Client: The target is a bacterial transcriptional regulator of the BadM/Rrf2 family, possibly just one domain of it, and the binder is a nanobody.

Target sequence: MFISTRGRYALRVMIDLAETSNGEYVPMKTIAERQDISLKYLERILPILKKNGLVEGIQGKGGGYRLCRAPEKYPVGEILRLTEGDLAPVACLECGAAPCDRRNECRTIGMWEKLDSLINDYFDGVTIADLMKK

Starting nanobody: QVQLVESGGGLVQPGGSLRLSCVASGFTGSFYLSNWFRQAPGKEREFVAGVTRKGKGTYYADSVKGRFTVSRDDAKNTVYLQMNSLKPEDTGVYYCKRFPRGRSEALWGQGTQVTVSS

In silico complex, binder last:
């Protein structure tokens, strides 16, 4: 597993909206300027968040994006799974389709399963509210 | 192939209770986060409640806190929403959204109608 720029920037966008929107729509350009993220990059991230019900957005003048839940209702894991996909540390955790000829030799699988649970439970236990300034 | 099927909706009087179920079929793996959403006519879908994989992390929209309880039974591959003290504003189609292990996309159910009216 690797947390990419997409995941990191999505979190920064969600934190920015949590700290600044006050229920109003925030233009994409404003987010780009505050977060030092290119507008082109935000055009890839924000629609994914909207499509998946994490933000509300409207088009046109006076448009933009806002959160549709209180910040404490956004587990970080939900956001990262949309941007990164599965948070599993190794692909072989899903080796049901291929003959797992290494199942008897896969001495590390228990360790990876524990790490997978630790990673997912950690991210699901952290919220956007936890990441905001106080 | 993999489906989430909600059930338990219906017509109920204000102050009544319903228990929604969301059963996964065609998938024998684990789910991480599991959320309930609802959609009233003419409104956008809104978050209602969520539960983490271990079931101890539960979180609720302010409008339902204290009245609704989310839970899960991993042996049955099911997530539940117990809805008590129902109000007319709880009316809508309730959807379950779950994050399956080993897949990049969340799964959505088709929804179950809840109508609260006297």

What is the site like?

Consultant: It consists mainly of helices and adjoining loops, with many charged side chains and a few nonpolar ones. Every structure and every effect on binding here is computed, not measured. Numbering runs sequentially along each chain, without an antibody scheme, and all replacements are in the nanobody.

Client: What does Leu33Val do in CDR1?

Consultant: Leu33 rests against the target's Pro75, Glu78 and Asp124. Valine is predicted to weaken binding, so the starting sequence remains the working design. The variant has no reliable pose; a shorter side chain probably cannot fill the same space.

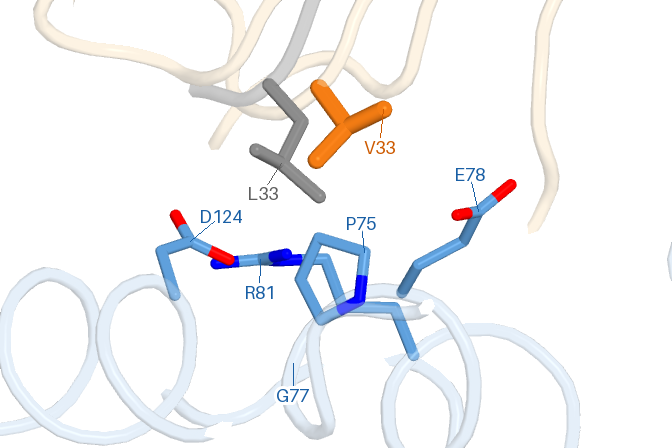
Leu33Val near the target's Pro75, Glu78 and Asp124, with the old side chain gray, the new one orange and target residues blue. Each close-up shows one of several predicted models, with close polar atoms joined by dashes; the text goes by what most predictions agree on, which may be fewer bonds.

Client: What about Asn35Lys with Ser104Phe?

Consultant: Asn35 in CDR1 grazes the target's Glu78, and Ser104 in CDR3 lies against its Gly85. The pair is predicted to weaken binding and is dropped. No dependable pose emerges. Either larger side chain might crowd the interface, but their effects cannot be separated.

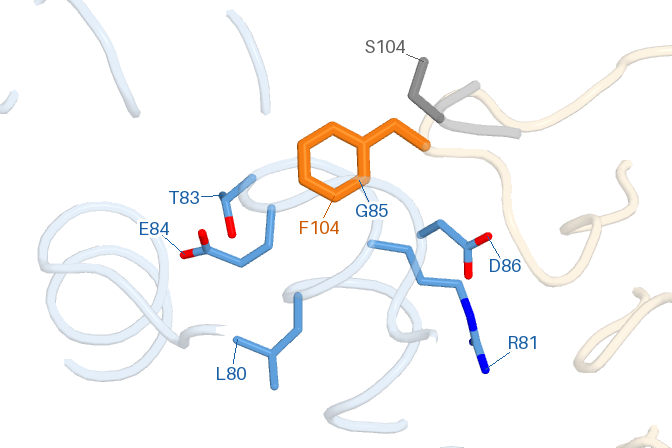
Ser104Phe, overlaid on the working design's pose, near the target's Arg81, Glu84 and Gly85.

Client: And Ala106Pro in CDR3?

Consultant: Ala106 has no lasting contact with the target. Proline is predicted to strengthen binding, and this variant becomes the working design. Pro106 sits against the target's Leu82, which the nanobody's Phe99 now reaches too. The ring probably stiffens the loop while helping to cover that nonpolar side chain.

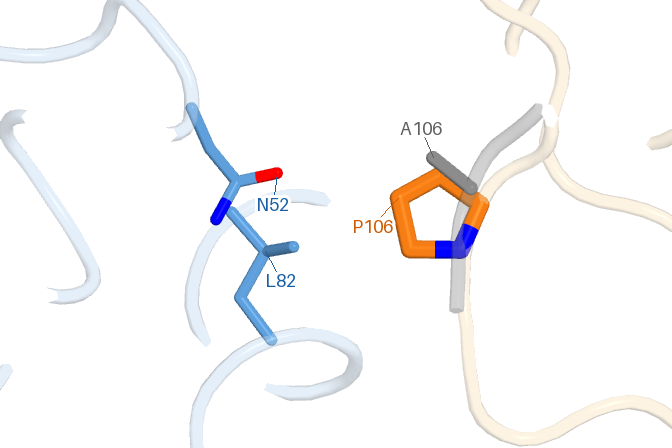
Ala106Pro with the target's Asn52 and Leu82.

Client: How does Thr52Ser fare in CDR2?

Consultant: Thr52 only brushes the target's Asp124. The replacement is predicted to weaken binding, so threonine stays. Serine brushes the same residue, leaving the contacts no help as an explanation.

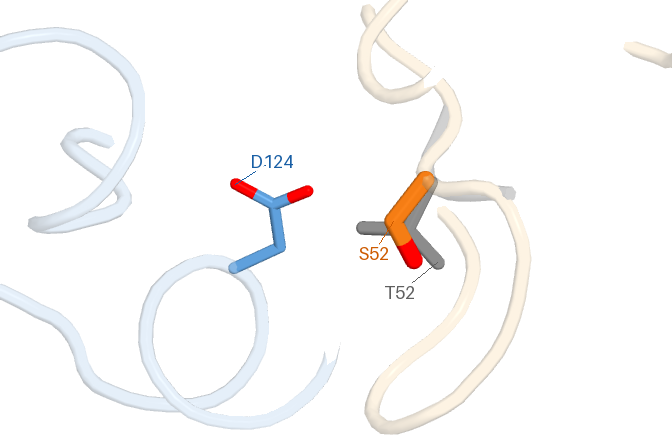
Thr52Ser beside the target's Asp124.

Client: Suppose the variant is Pro106Lys.

Consultant: Pro106 leans on the target's Leu82. Lysine is predicted to weaken binding sharply and is not kept. The model finds no convincing pose. A flexible, charged side chain is probably a poor partner for leucine, and any stiffening from proline is gone.

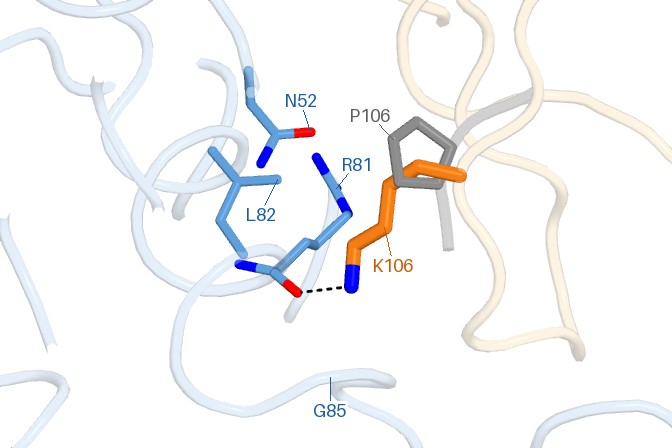
Pro106Lys near the target's Asn52, Arg81 and Leu82.

Client: What happens with Phe99Arg in CDR3?

Consultant: Phe99 lies across the target's Glu78, Arg81 and Leu82. This replacement is also predicted to weaken binding greatly, and it is discarded. The pose becomes uncertain. Although arginine could pair with Glu78, it likely sacrifices the ring's nonpolar packing and brings positive charge close to Arg81.

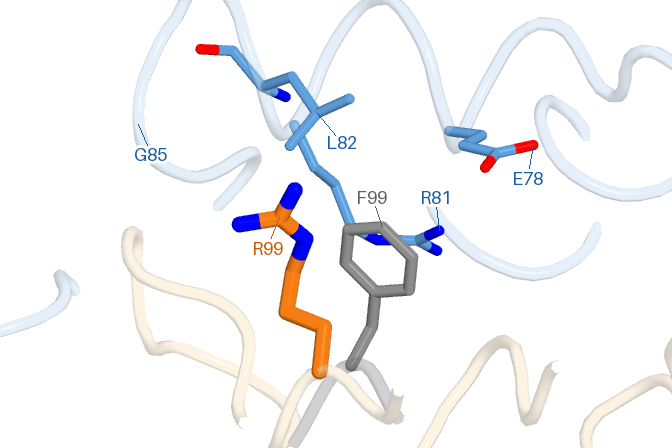
Phe99Arg, overlaid on the working design's pose, among the target's Glu78, Arg81 and Leu82.

Client: How about Arg53Lys with Gly102Ser?

Consultant: Arg53 in CDR2 forms a salt bridge with the target's Asp121, while Gly102 in CDR3 skims its Cys95 and Gly96. Together the replacements are predicted to weaken binding severely, so neither is retained. There is no trustworthy pose. Lysine may bridge less well, or the loop may need glycine's flexibility.

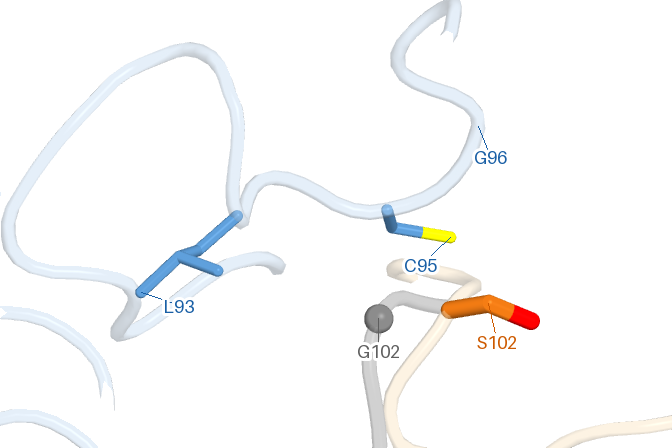
Gly102Ser near the target's Leu93, Cys95 and Gly96.

Client: What does Leu33Gly do?

Consultant: In the working design, Leu33 contacts the target's Pro75 and Glu78. Glycine is predicted to weaken binding by a wide margin, and leucine stays. As with valine, no pose is reliable, which suggests that this position needs enough side chain to reach the target.

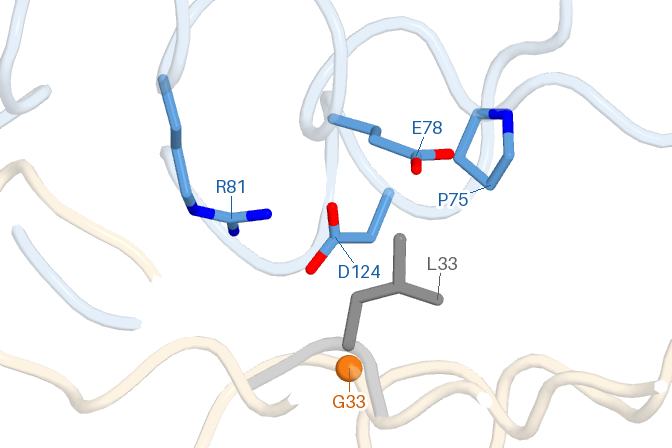
Leu33Gly, overlaid on the working design's pose, near the target's Pro75 and Glu78.

Client: And Pro100Ala with Ser104Ala, both in CDR3?

Consultant: Pro100 makes no consistent target contact, and Ser104 rests on the target's Gly85 and Cys95. The combination is predicted to strengthen binding, so both alanines enter the working design. Ala100 still has no steady contact, and Ala104 only grazes the target's Arg81, Gly85 and Cys95. These contacts do not explain the gain. The loop may settle more comfortably, but neither replacement can be credited alone.

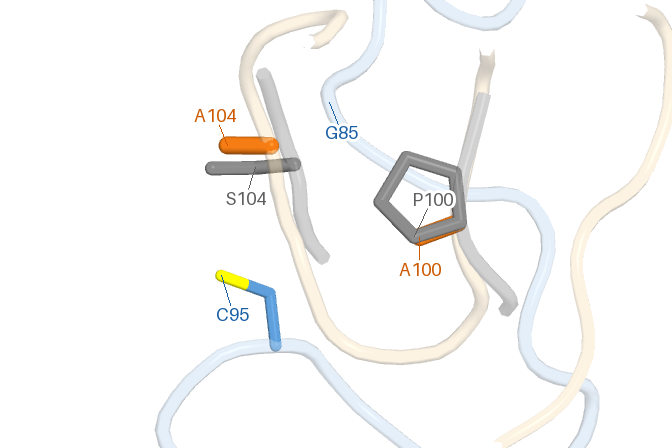
Pro100Ala and Ser104Ala with the target's Gly85 and Cys95.

Client: What comes of Arg53Gly?

Consultant: Arg53 holds its salt bridge to the target's Asp121. Removing the side chain is predicted to weaken binding, so arginine remains. Gly53 merely brushes the target's Asp121 and Asp124, and the missing charge pair is the likely cost.

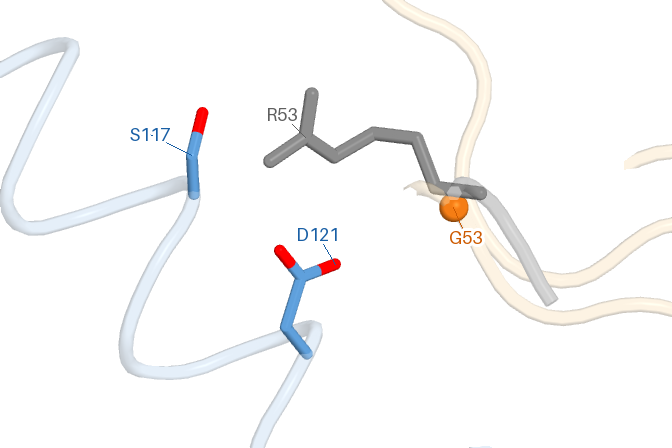
Arg53Gly near the target's Ser117 and Asp121.

Client: What if Arg53Lys comes with Phe99Asn?

Consultant: Arg53 pairs with the target's Asp121, and Phe99 covers its Glu78, Arg81 and Leu82. This variant is predicted to weaken binding heavily and is set aside. It yields no credible pose. Small, polar asparagine probably cannot match the ring's packing, though lysine may share the blame.

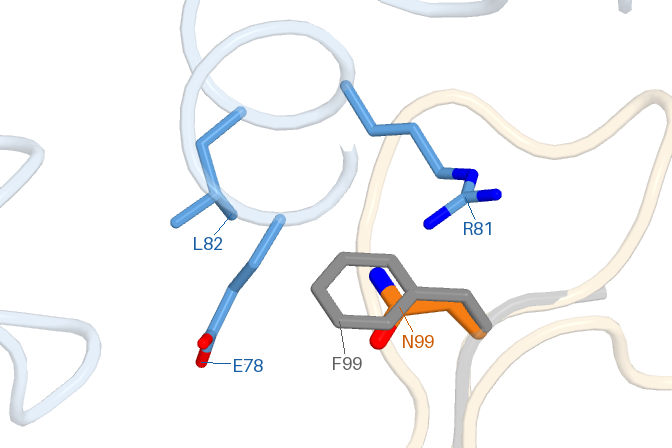
Phe99Asn, overlaid on the working design's pose, with the target's Glu78, Arg81 and Leu82.

Client: How does Gly57Tyr fare in CDR2?

Consultant: The nanobody's Gly57 has no regular contact with the target. Tyrosine is predicted to strengthen binding and joins the working design. It lies against the target's Asp124 and Gly125, and the nanobody's Arg53 gains contact with the target's Ser117. Having no side chain, Gly125 probably leaves an accessible surface for a flat ring.

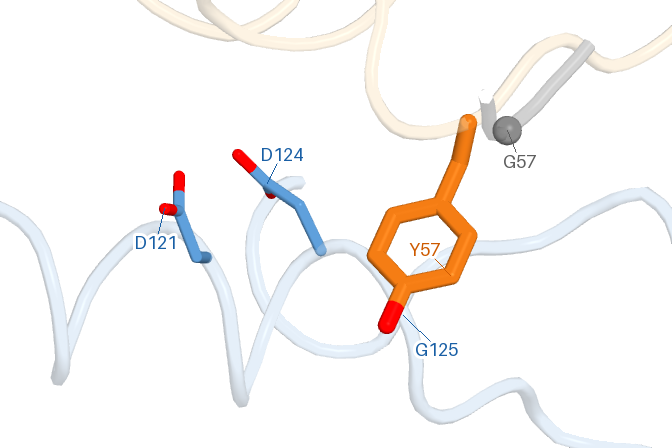
Gly57Tyr near the target's Asp121, Asp124 and Gly125.

Client: And Thr52Tyr in the same loop?

Consultant: Thr52 now sits against the target's Asp124. Here tyrosine is predicted to weaken binding drastically, so it is left out. No pose can be trusted. With serine also unfavorable, the space may suit threonine's particular size, being too tight for a ring.

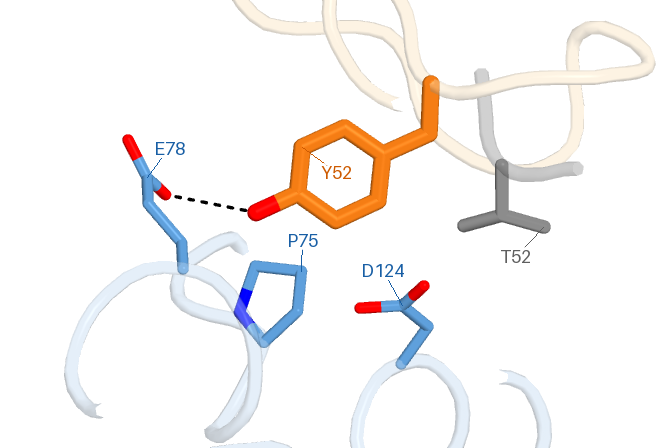
Thr52Tyr among the target's Pro75, Glu78 and Asp124.

Client: What does Arg53Gly do with Tyr57 present?

Consultant: Arg53 touches the target's Ser117 as well as bridging to Asp121. This time glycine is predicted to weaken binding greatly, and arginine again stays. Gly53 has no stable contact. The nanobody's Lys54 moves against the target's Asp121, but Tyr57 loses its contact with Asp124, suggesting that arginine also helps position the loop.

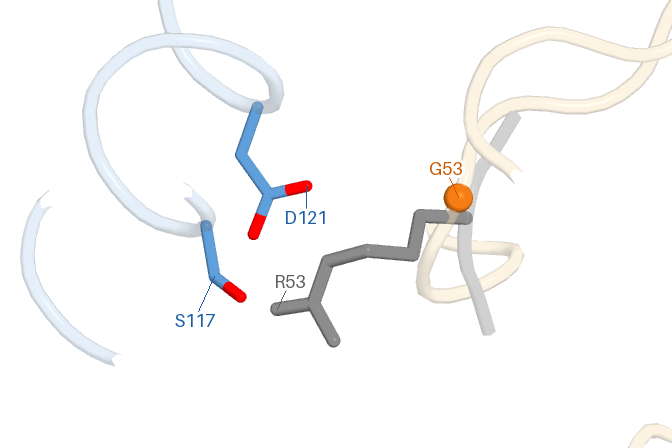
Arg53Gly with the target's Ser117 and Asp121.

Client: What about Arg103Phe in CDR3?

Consultant: Arg103 makes only glancing contact with the target's Cys95. Phenylalanine is predicted to leave binding about the same, and the working design is unchanged. The ring just skims the target's Gly85 and Asp86, so this position probably contributes little with either side chain.

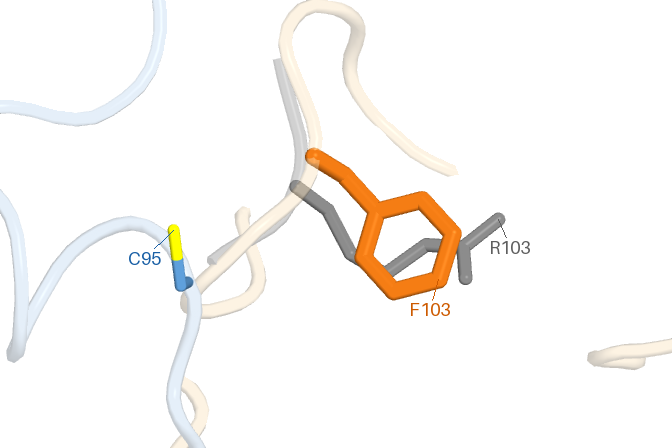
Arg103Phe near the target's Cys95.

Client: And Tyr32Val with Phe99Asn?

Consultant: Tyr32 in CDR1 rests on the target's Arg81 and Asn120 and hydrogen-bonds to its Asp116. Phe99 spans the target's Glu78, Arg81 and Leu82. The pair is predicted to weaken binding markedly and is not adopted. The pose is unreliable, plausibly because both rings around Arg81 are lost, though their separate costs are unknown.

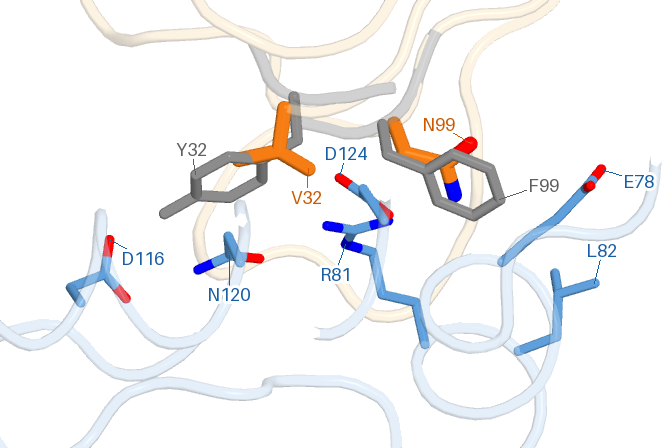
Tyr32Val and Phe99Asn, overlaid on the working design's pose, near the target's Arg81, Leu82, Asp116 and Asn120.

Client: Which design is best overall?

Consultant: The one carrying Gly57Tyr, Pro100Ala, Ser104Ala and Ala106Pro. It is predicted to bind far more strongly than the starting nanobody, and its modelled interface is confident.

Final sequence: QVQLVESGGGLVQPGGSLRLSCVASGFTGSFYLSNWFRQAPGKEREFVAGVTRKGKYTYYADSVKGRFTVSRDDAKNTVYLQMNSLKPEDTGVYYCKRFARGRAEPLWGQGTQVTVSS

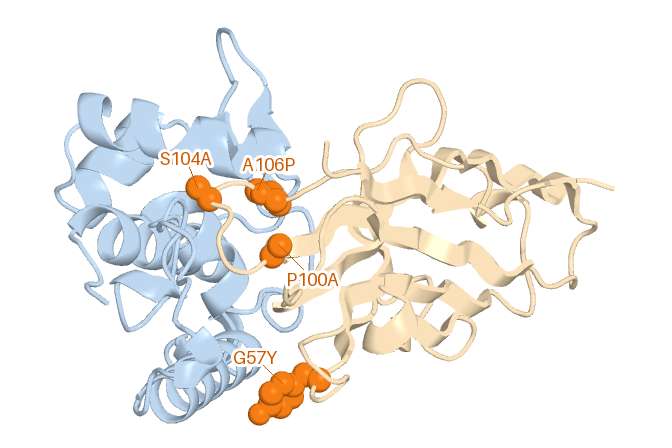
The whole final complex, with the target pale blue, the nanobody pale orange and side chains that differ from the start as orange spheres.

Client: What does this target want from a binder?

Consultant: The predictions favor nonpolar cover over the target's Pro75, Glu78, Arg81 and Leu82, supplied by leucine at nanobody position 33, phenylalanine at 99 and proline at 106. They also favor a CDR2 with arginine at 53 for the target's Asp121, threonine at 52 against Asp124, and tyrosine at 57 over Asp124 and Gly125. Alanines at 100 and 104 are favored as a pair, while 103 accepts either arginine or phenylalanine.

Polar contacts complete the modelled interface, though none of these is tested singly: the nanobody's Tyr32 and Arg101 engage the target's Asp116, its Asn35 and Lys97 engage Glu78, and its Asp62 pairs with Lys73.

The predictions argue against shortening the side chain at nanobody position 33, putting arginine at 99 or lysine at 106, trading threonine at 52 for serine or a bulky ring, and stripping away the arginine at 53.